# Replacements in a nanobody against a DUF7718 protein

The starting design is a 126-residue nanobody (VHH) that sits across several strands and neighbouring loops of a DUF7718 domain-containing protein from Haloferacales. Every structure and effect described here is predicted, with no input from binding measurements.

Target: MSAPSLPTGYDVSKHVPAGRRDCLLTVGFDQHQQQIPRFLVQLHYRVAADPIEWTAIARMDHNETSALGHDVYYKGLHVDVARRSQPTVHLQLAHAPLPISRGAVIRGCANYLKREAEYFVDVFEEHRSPGRPPPWSDGGEPTPMFIRSRRVEEKT

Starting nanobody: EVQLLESGGGLVQAGDSLRLSCAASGRTFRINYMGWFRQAPGKEREFVAAINWSSGSTYYADSVKGRFTISRDNAKNTVYLQMNSLKPEDTAIYYCAAAVFPGSSGRGDEGGYDYWGQGTQVTVSS

Computed backbone of the complex, before any changes:
Amino acid sequence: MSAPSLPTGYDVSKHVPAGRRDCLLTVGFDQHQQQIPRFLVQLHYRVAADPIEWTAIARMDHNETSALGHDVYYKGLHVDVARRSQPTVHLQLAHAPLPISRGAVIRGCANYLKREAEYFVDVFEEHRSPGRPPPWSDGGEPTPMFIRSRRVEEKT
Amino acid sequence: EVQLLESGGGLVQAGDSLRLSCAASGRTFRINYMGWFRQAPGKEREFVAAINWSSGSTYYADSVKGRFTISRDNAKNTVYLQMNSLKPEDTAIYYCAAAVFPGSSGRGDEGGYDYWGQGTQVTVSS
Repeated sequence: MSAPSLPTGYDVSKHVPAGRRDCLLTVGFDQHQQQIPRFLVQLHYRVAADPIEWTAIARMDHNETSALGHDVYYKGLHVDVARRSQPTVHLQLAHAPLPISRGAVIRGCANYLKREAEYFVDVFEEHRSPGRPPPWSDGGEPTPMFIRSRRVEEKT
Repeated sequence: EVQLLESGGGLVQAGDSLRLSCAASGRTFRINYMGWFRQAPGKEREFVAAINWSSGSTYYADSVKGRFTISRDNAKNTVYLQMNSLKPEDTAIYYCAAAVFPGSSGRGDEGGYDYWGQGTQVTVSS
């Protein structure tokens, strides 16, 4: 039984538990003098058991070193979502500026994909429409700015 | 999964043209981008060109703009790289790659590509 392949071309790459036996995360990122100029976080799903087959079903990425890259601090957070028999879709999760610090960004992405793994599996299996992704709020409270009409969810 | 097979490499003279092909098979409906990378001896693999499968939008490394053209034939699940005005510095193994996701970070970054061919050698003599 093999795990999904780790991403190539990053300084660090590793597998991370996804909280389900049929899912696994992969993480790749560059690390330059305490900066993380690019990263890739993917949720993988075991689509077959005999033989074992893995496929990526959700991806969050960042690249600030290339003009072709998606810099999340300029363009906001997104997730790319796969479907079993339909084209992938690109979903916006948060607009710039992001309230999450650079040191927390990768963990926030990993935590989000882990927390919402059931949603992504359901979308991949086409049991659910991708049109309204679960909200991004992992890793901290949004700054309480002057927009109080956003969905409220109080914690006590 | 997706399998990629490159063809069309060879030995040519400076100034010549060459066309590479990459045929995709398997679960090709999942491909959002296809691209070409190259690796010269002793160097890291570098981006050459990419094409968005659905829109046809193209992207090129600065070193090949105006000389190379990427194109697609969706009916054949094939991409092409037309290489004109070849130079000795274009000598490399050329790899076809495919990405499942439309993530913008994957277009010029090899880490964003999920499937790779085995490569085809292009040698340009002076």

Numbering is sequential, not an antibody scheme. The third binding loop, CDR3, makes most of the contacts. Its Phe101 rests on target residues Ala56 to Arg59, Asp80 to Ala82, and Thr88, while its Asp109 and Asp114 form salt bridges with target Arg38 and Arg59. Each variant changes the nanobody and is compared with the incumbent, the best design so far.

## F101H and P102R

Together, F101H and P102R are expected to reduce affinity. Phe101 covers the target's strands and Pro102 touches target Asp80, but the variant cannot be placed reliably. Lost hydrophobic packing is plausible, though either replacement could be responsible.

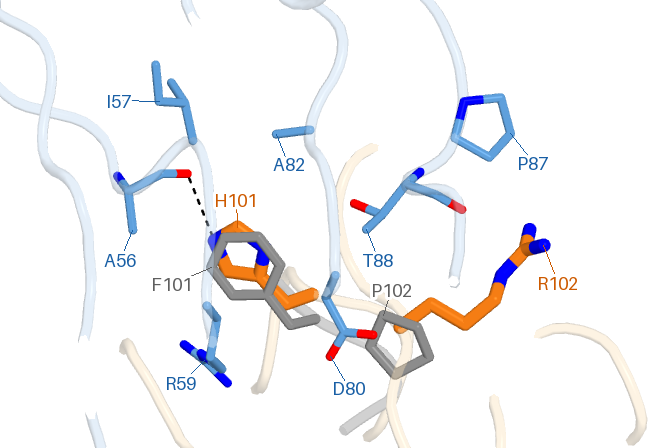
F101H and P102R near target Arg59, Asp80 and Thr88, with old side chains gray, new ones orange and target residues blue. In every panel, a dashed line is a polar contact in that particular model; only those that persist from model to model count as bonds in the text.

## P102Q and S104M

The variant with P102Q and S104M is predicted to bind better, and becomes the incumbent. Previously, Pro102 lay against target Asp80 and Ser104 hydrogen-bonded to the backbone of target His70. Now Gln102 only grazes target Asp80, Thr88 and His90, and Met104 brushes target Asp61 and His70. These light contacts do not explain the gain.

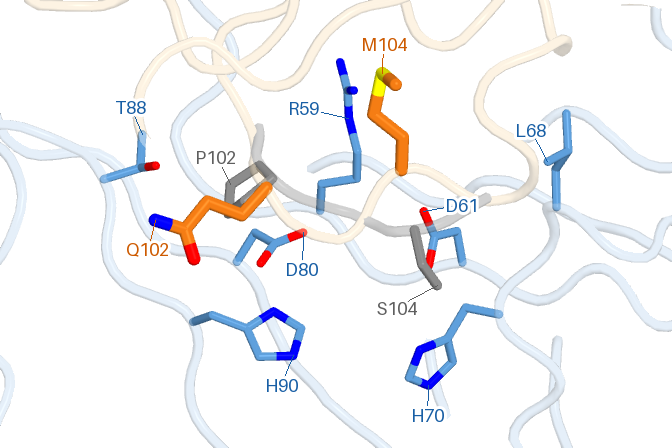
S104M and P102Q beside target Asp61, His70, Asp80 and His90.

## D109G and E110D

Combining D109G with E110D is predicted to be deleterious. In the incumbent, Asp109 pairs with target Arg38 and hydrogen-bonds to target Asn63, while Glu110 reaches target Thr8 and Gly9. The new arrangement is uncertain, but glycine cannot form a salt bridge and aspartate has less reach than glutamate, so both could contribute.

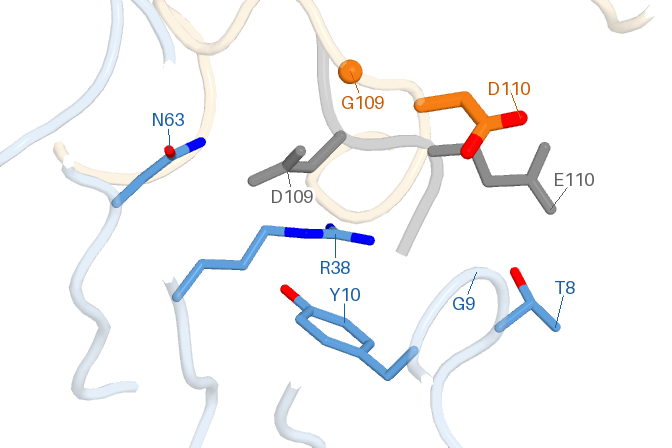
D109G and E110D near target Thr8, Gly9, Arg38 and Asn63.

## S105H

S105H is expected to reduce affinity sharply. Ser105 fits against target Asp61, hydrogen-bonding to it and to the backbone of target Asn63. No dependable placement emerges with histidine, whose ring is probably too large for this polar site.

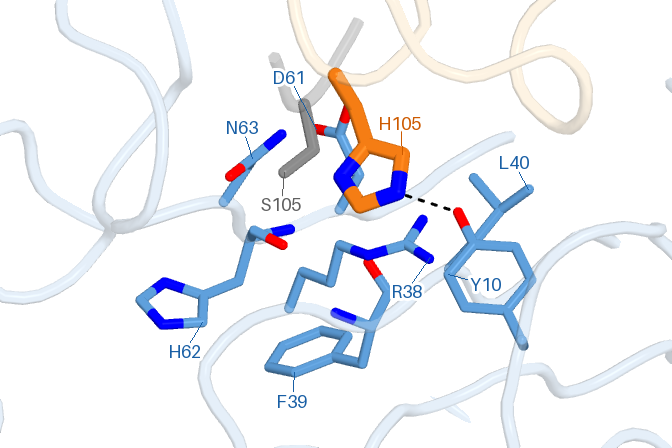
S105H beside target Asp61, His62 and Asn63.

## R107P

R107P is expected to enhance affinity greatly, and is carried forward. Arg107 hardly reaches target Leu68, whereas proline packs against it. Nearby, Gln102 settles on target His90, and Met104 gains packing and a backbone hydrogen bond with target Asp61. Ser105 loses its packing there, and Gly111 its backbone bond to target Thr8. Proline's nonpolar ring suits leucine, and its rigidity may hold the loop in a favorable shape.

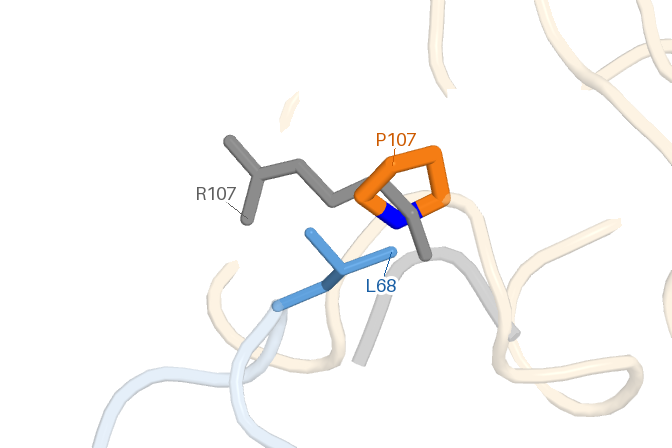
R107P next to target Leu68.

## F101N and S105I

With F101N and S105I, the nanobody is predicted to bind far worse, and its position is unresolved. Asparagine lacks the broad ring that Phe101 lays on the target's strands, and isoleucine lacks the hydroxyl that Ser105 offers target Asp61. Either loss might suffice.

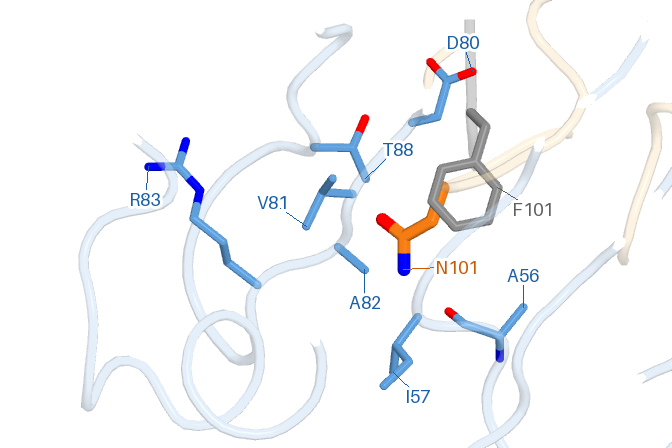
F101N superimposed on the incumbent's pose, near target Ala56, Val81 and Ala82.

## G112I and Y115F

The pair G112I and Y115F is predicted to be beneficial, and both are retained. Ile112 preserves glycine's backbone hydrogen bond to target Arg59, while position 115 has no persistent target contact before or after. The nanobody's Glu1 gains a hydrogen bond to target Thr55, but Ser105 releases target Asn63 and Glu110 releases target Thr8 and Gly9. The contacts leave the benefit unexplained.

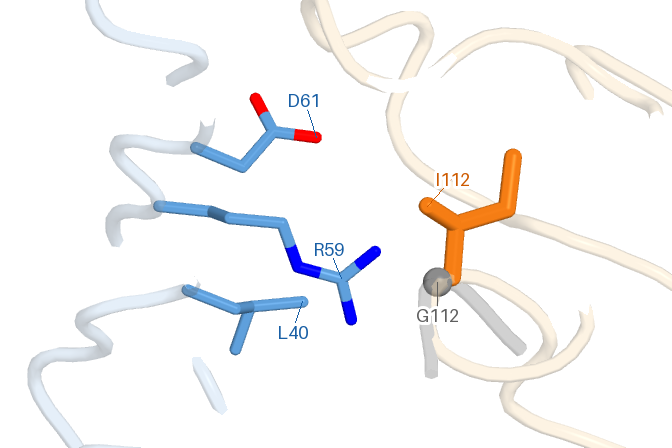
G112I near target Leu40, Arg59 and Asp61.

## G103N

G103N is predicted to be strongly deleterious. The backbone of Gly103 hydrogen-bonds to target Asp80, whereas Asn103 makes no lasting contact, and framework Phe47 also leaves target Leu68. Glycine fits spaces and backbone angles that other residues cannot, which may be what this bond requires.

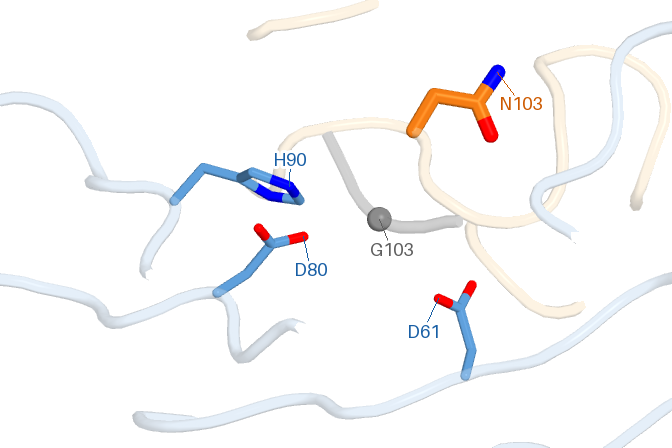
G103N near target Asp61, Asp80 and His90.

## F29H and G108A

A large reduction in affinity is expected from F29H with G108A. Phe29 spans target Arg84, Ser85 and Gln86; histidine packs only against Ser85, though it bonds to the Arg84 backbone. Nanobody position 108 skims target Leu68 either way. Despite some gains elsewhere, Gln102 loses target Asp80 and His90, and Phe47 loses target Leu68. Reduced ring packing or a shifted CDR3 could explain the result.

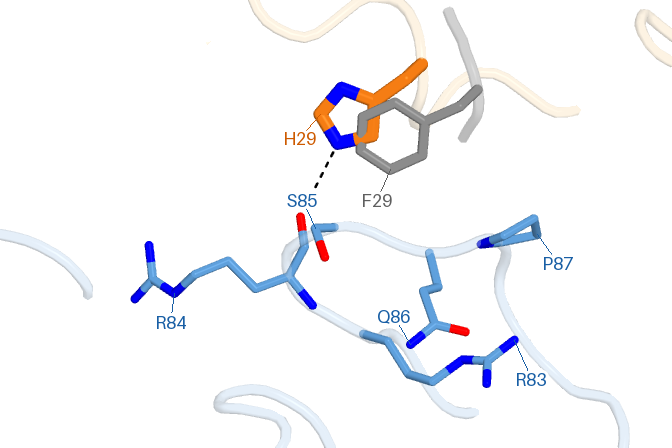
F29H beside target Arg84, Ser85 and Gln86.

## S55G and V100P

Together, S55G and V100P are expected to enhance affinity, and both join the incumbent. Nanobody position 55 makes no sustained target contact in either form, and Pro100 keeps valine's backbone hydrogen bond to target Thr88. Asp109 gains packing against target Arg38, while Glu1 loses its bond to target Thr55 and Phe101 its packing on target Ile57. Proline may steady CDR3, but its effect cannot be separated from that of Gly55.

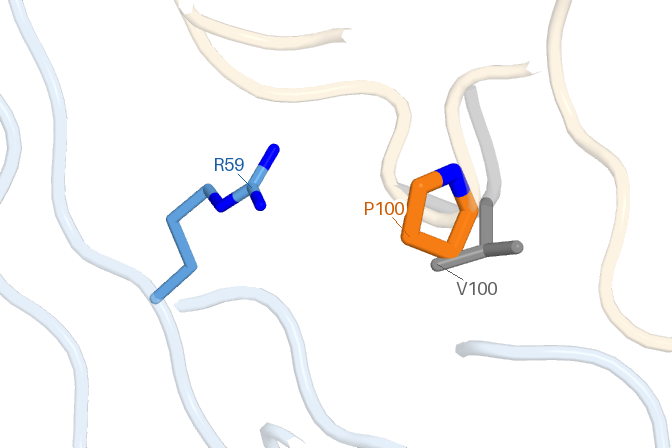
V100P near target Arg59.

## F101Y and Q102L

The variant carrying F101Y and Q102L is predicted to bind much worse. It has no trustworthy placement to compare with Phe101 on the target's strands or Gln102 against target Asp80 and His90. Tyrosine's hydroxyl may fit poorly, or leucine may disturb the adjacent contacts.

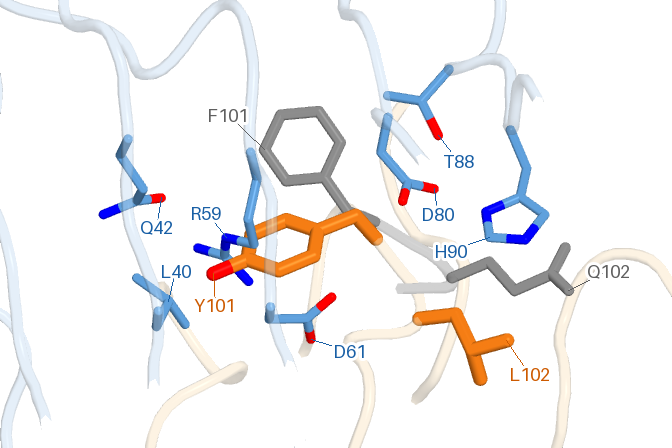
F101Y and Q102L overlaid on the incumbent's pose, near target Arg59, Asp80 and His90.

## R30V

R30V is predicted to be roughly neutral, so the incumbent keeps arginine. Arg30 hydrogen-bonds to target Thr55 and leans on target Phe124, whereas valine only brushes target Gln86 and Thr88. New hydrogen bonds from the nanobody's Arg27 to the backbone of target Arg83 and Arg84 may compensate.

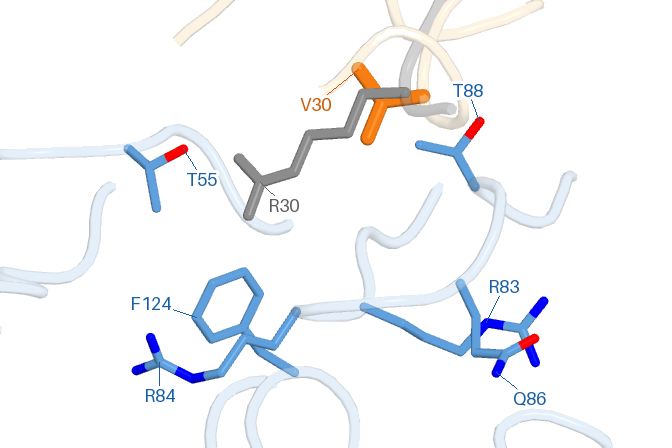
R30V among target Thr55, Gln86, Thr88 and Phe124.

## G103D and D114T

G103D with D114T is predicted to be highly deleterious, and the new contacts cannot be assigned. Aspartate would bring bulk and like charge to where Gly103 bonds to target Asp80. Threonine, meanwhile, cannot reproduce the salt bridge from Asp114 to target Arg59.

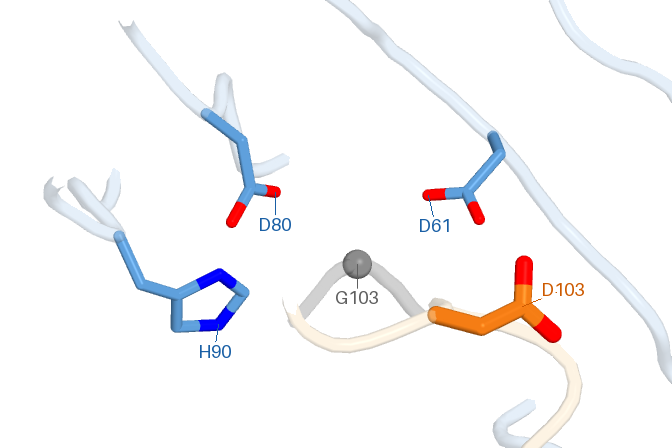
G103D laid over the incumbent's pose, near target Asp61, Asp80 and His90.

## F101Y and D109Y

Introducing F101Y and D109Y is expected to reduce affinity severely. No clear binding arrangement results. The pair adds polarity to the packed Phe101 ring and removes the charge with which Asp109 engages target Arg38, and both may be costly.

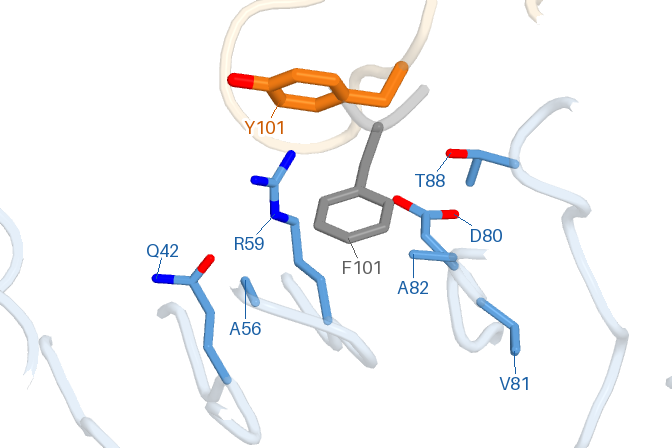
F101Y near target Ala56, Arg59, Asp80 and Thr88.

## F29Q and F101L

Far worse binding is predicted for F29Q with F101L. Two aromatic rings disappear, one from the target's Arg84 to Gln86 loop and one from its strands. The variant's position is uncertain, but glutamine and leucine probably offer poorer packing surfaces.

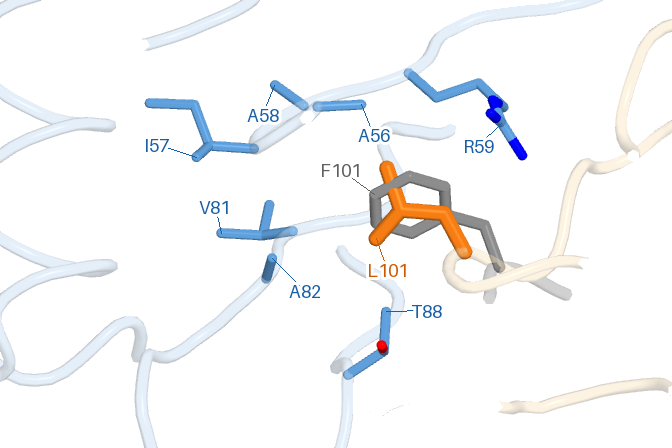
F101L near target Ala56, Ile57, Val81 and Ala82.

## F101Y and G108L

The combination of F101Y and G108L is predicted to be strongly deleterious. Tyr101 retains most of phenylalanine's packing and hydrogen-bonds to the backbone of target Ala56. Leu108 presses on target Leu68, which glycine scarcely reached. However, Phe47 loses target Leu68, Gln102 its backbone bond to target Asp80, and Asp109 its packing on target Arg38. The local gains seem to come at the expense of the wider fit.

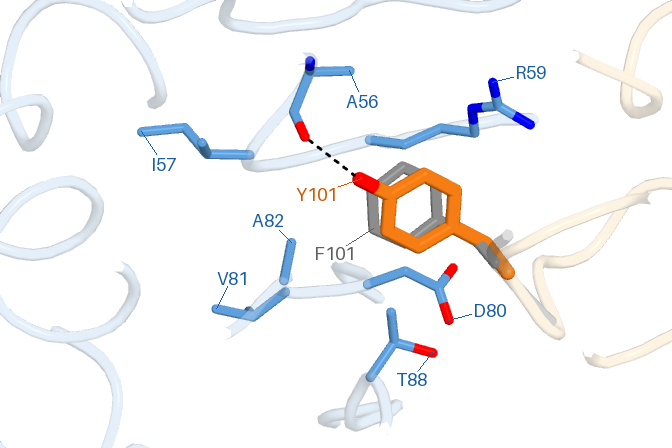
F101Y among target Ala56, Ile57, Arg59 and Asp80.

## The resulting design

The best design carries S55G, V100P, P102Q, S104M, R107P, G112I and Y115F. It is predicted to bind far better than the start, with a confidently modelled interface.

Final nanobody: EVQLLESGGGLVQAGDSLRLSCAASGRTFRINYMGWFRQAPGKEREFVAAINWSGGSTYYADSVKGRFTISRDNAKNTVYLQMNSLKPEDTAIYYCAAAPFQGMSGPGDEGIYDFWGQGTQVTVSS

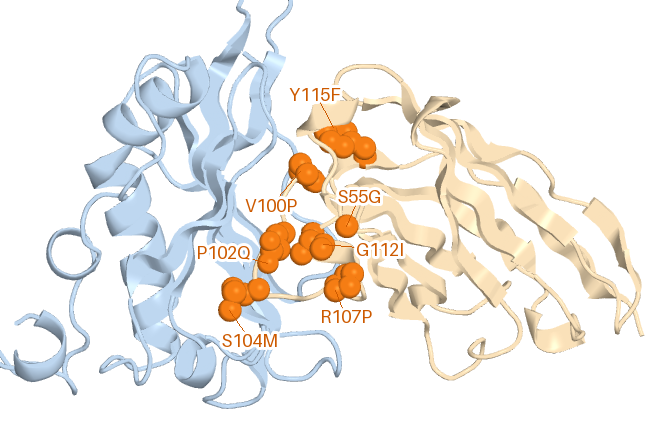
The whole complex, with the target pale blue, the nanobody pale orange and the replaced side chains as orange spheres.

## What this target wants

The predictions favor a closely fitted CDR3 with phenylalanine at 101. Every variant replacing it fares worse, although none changes it alone. Around it, the backbone of nanobody residues 100 and 102 to 105 bonds to target Thr88, Asp80 and Asp61. This stretch favors glycine at 103 and a small, polar serine at 105. Glutamine at 102 and methionine at 104 are favored as a pair, with the long methionine ultimately lying against target Asp61, His70, Val72, Lys75, His78 and His90.

Proline at 107, against target Leu68, gives the clearest single predicted gain. Acidic residues at 109 and 114 complement target Arg38 and Arg59, and Phe29 covers a target loop, though the evidence for these comes from paired replacements. Nanobody position 30 tolerates valine. The predictions argue against enlarging nanobody residues 103, 105 and possibly 108, removing the CDR3 salt bridges, or exchanging Phe29 or Phe101 for something smaller or more polar.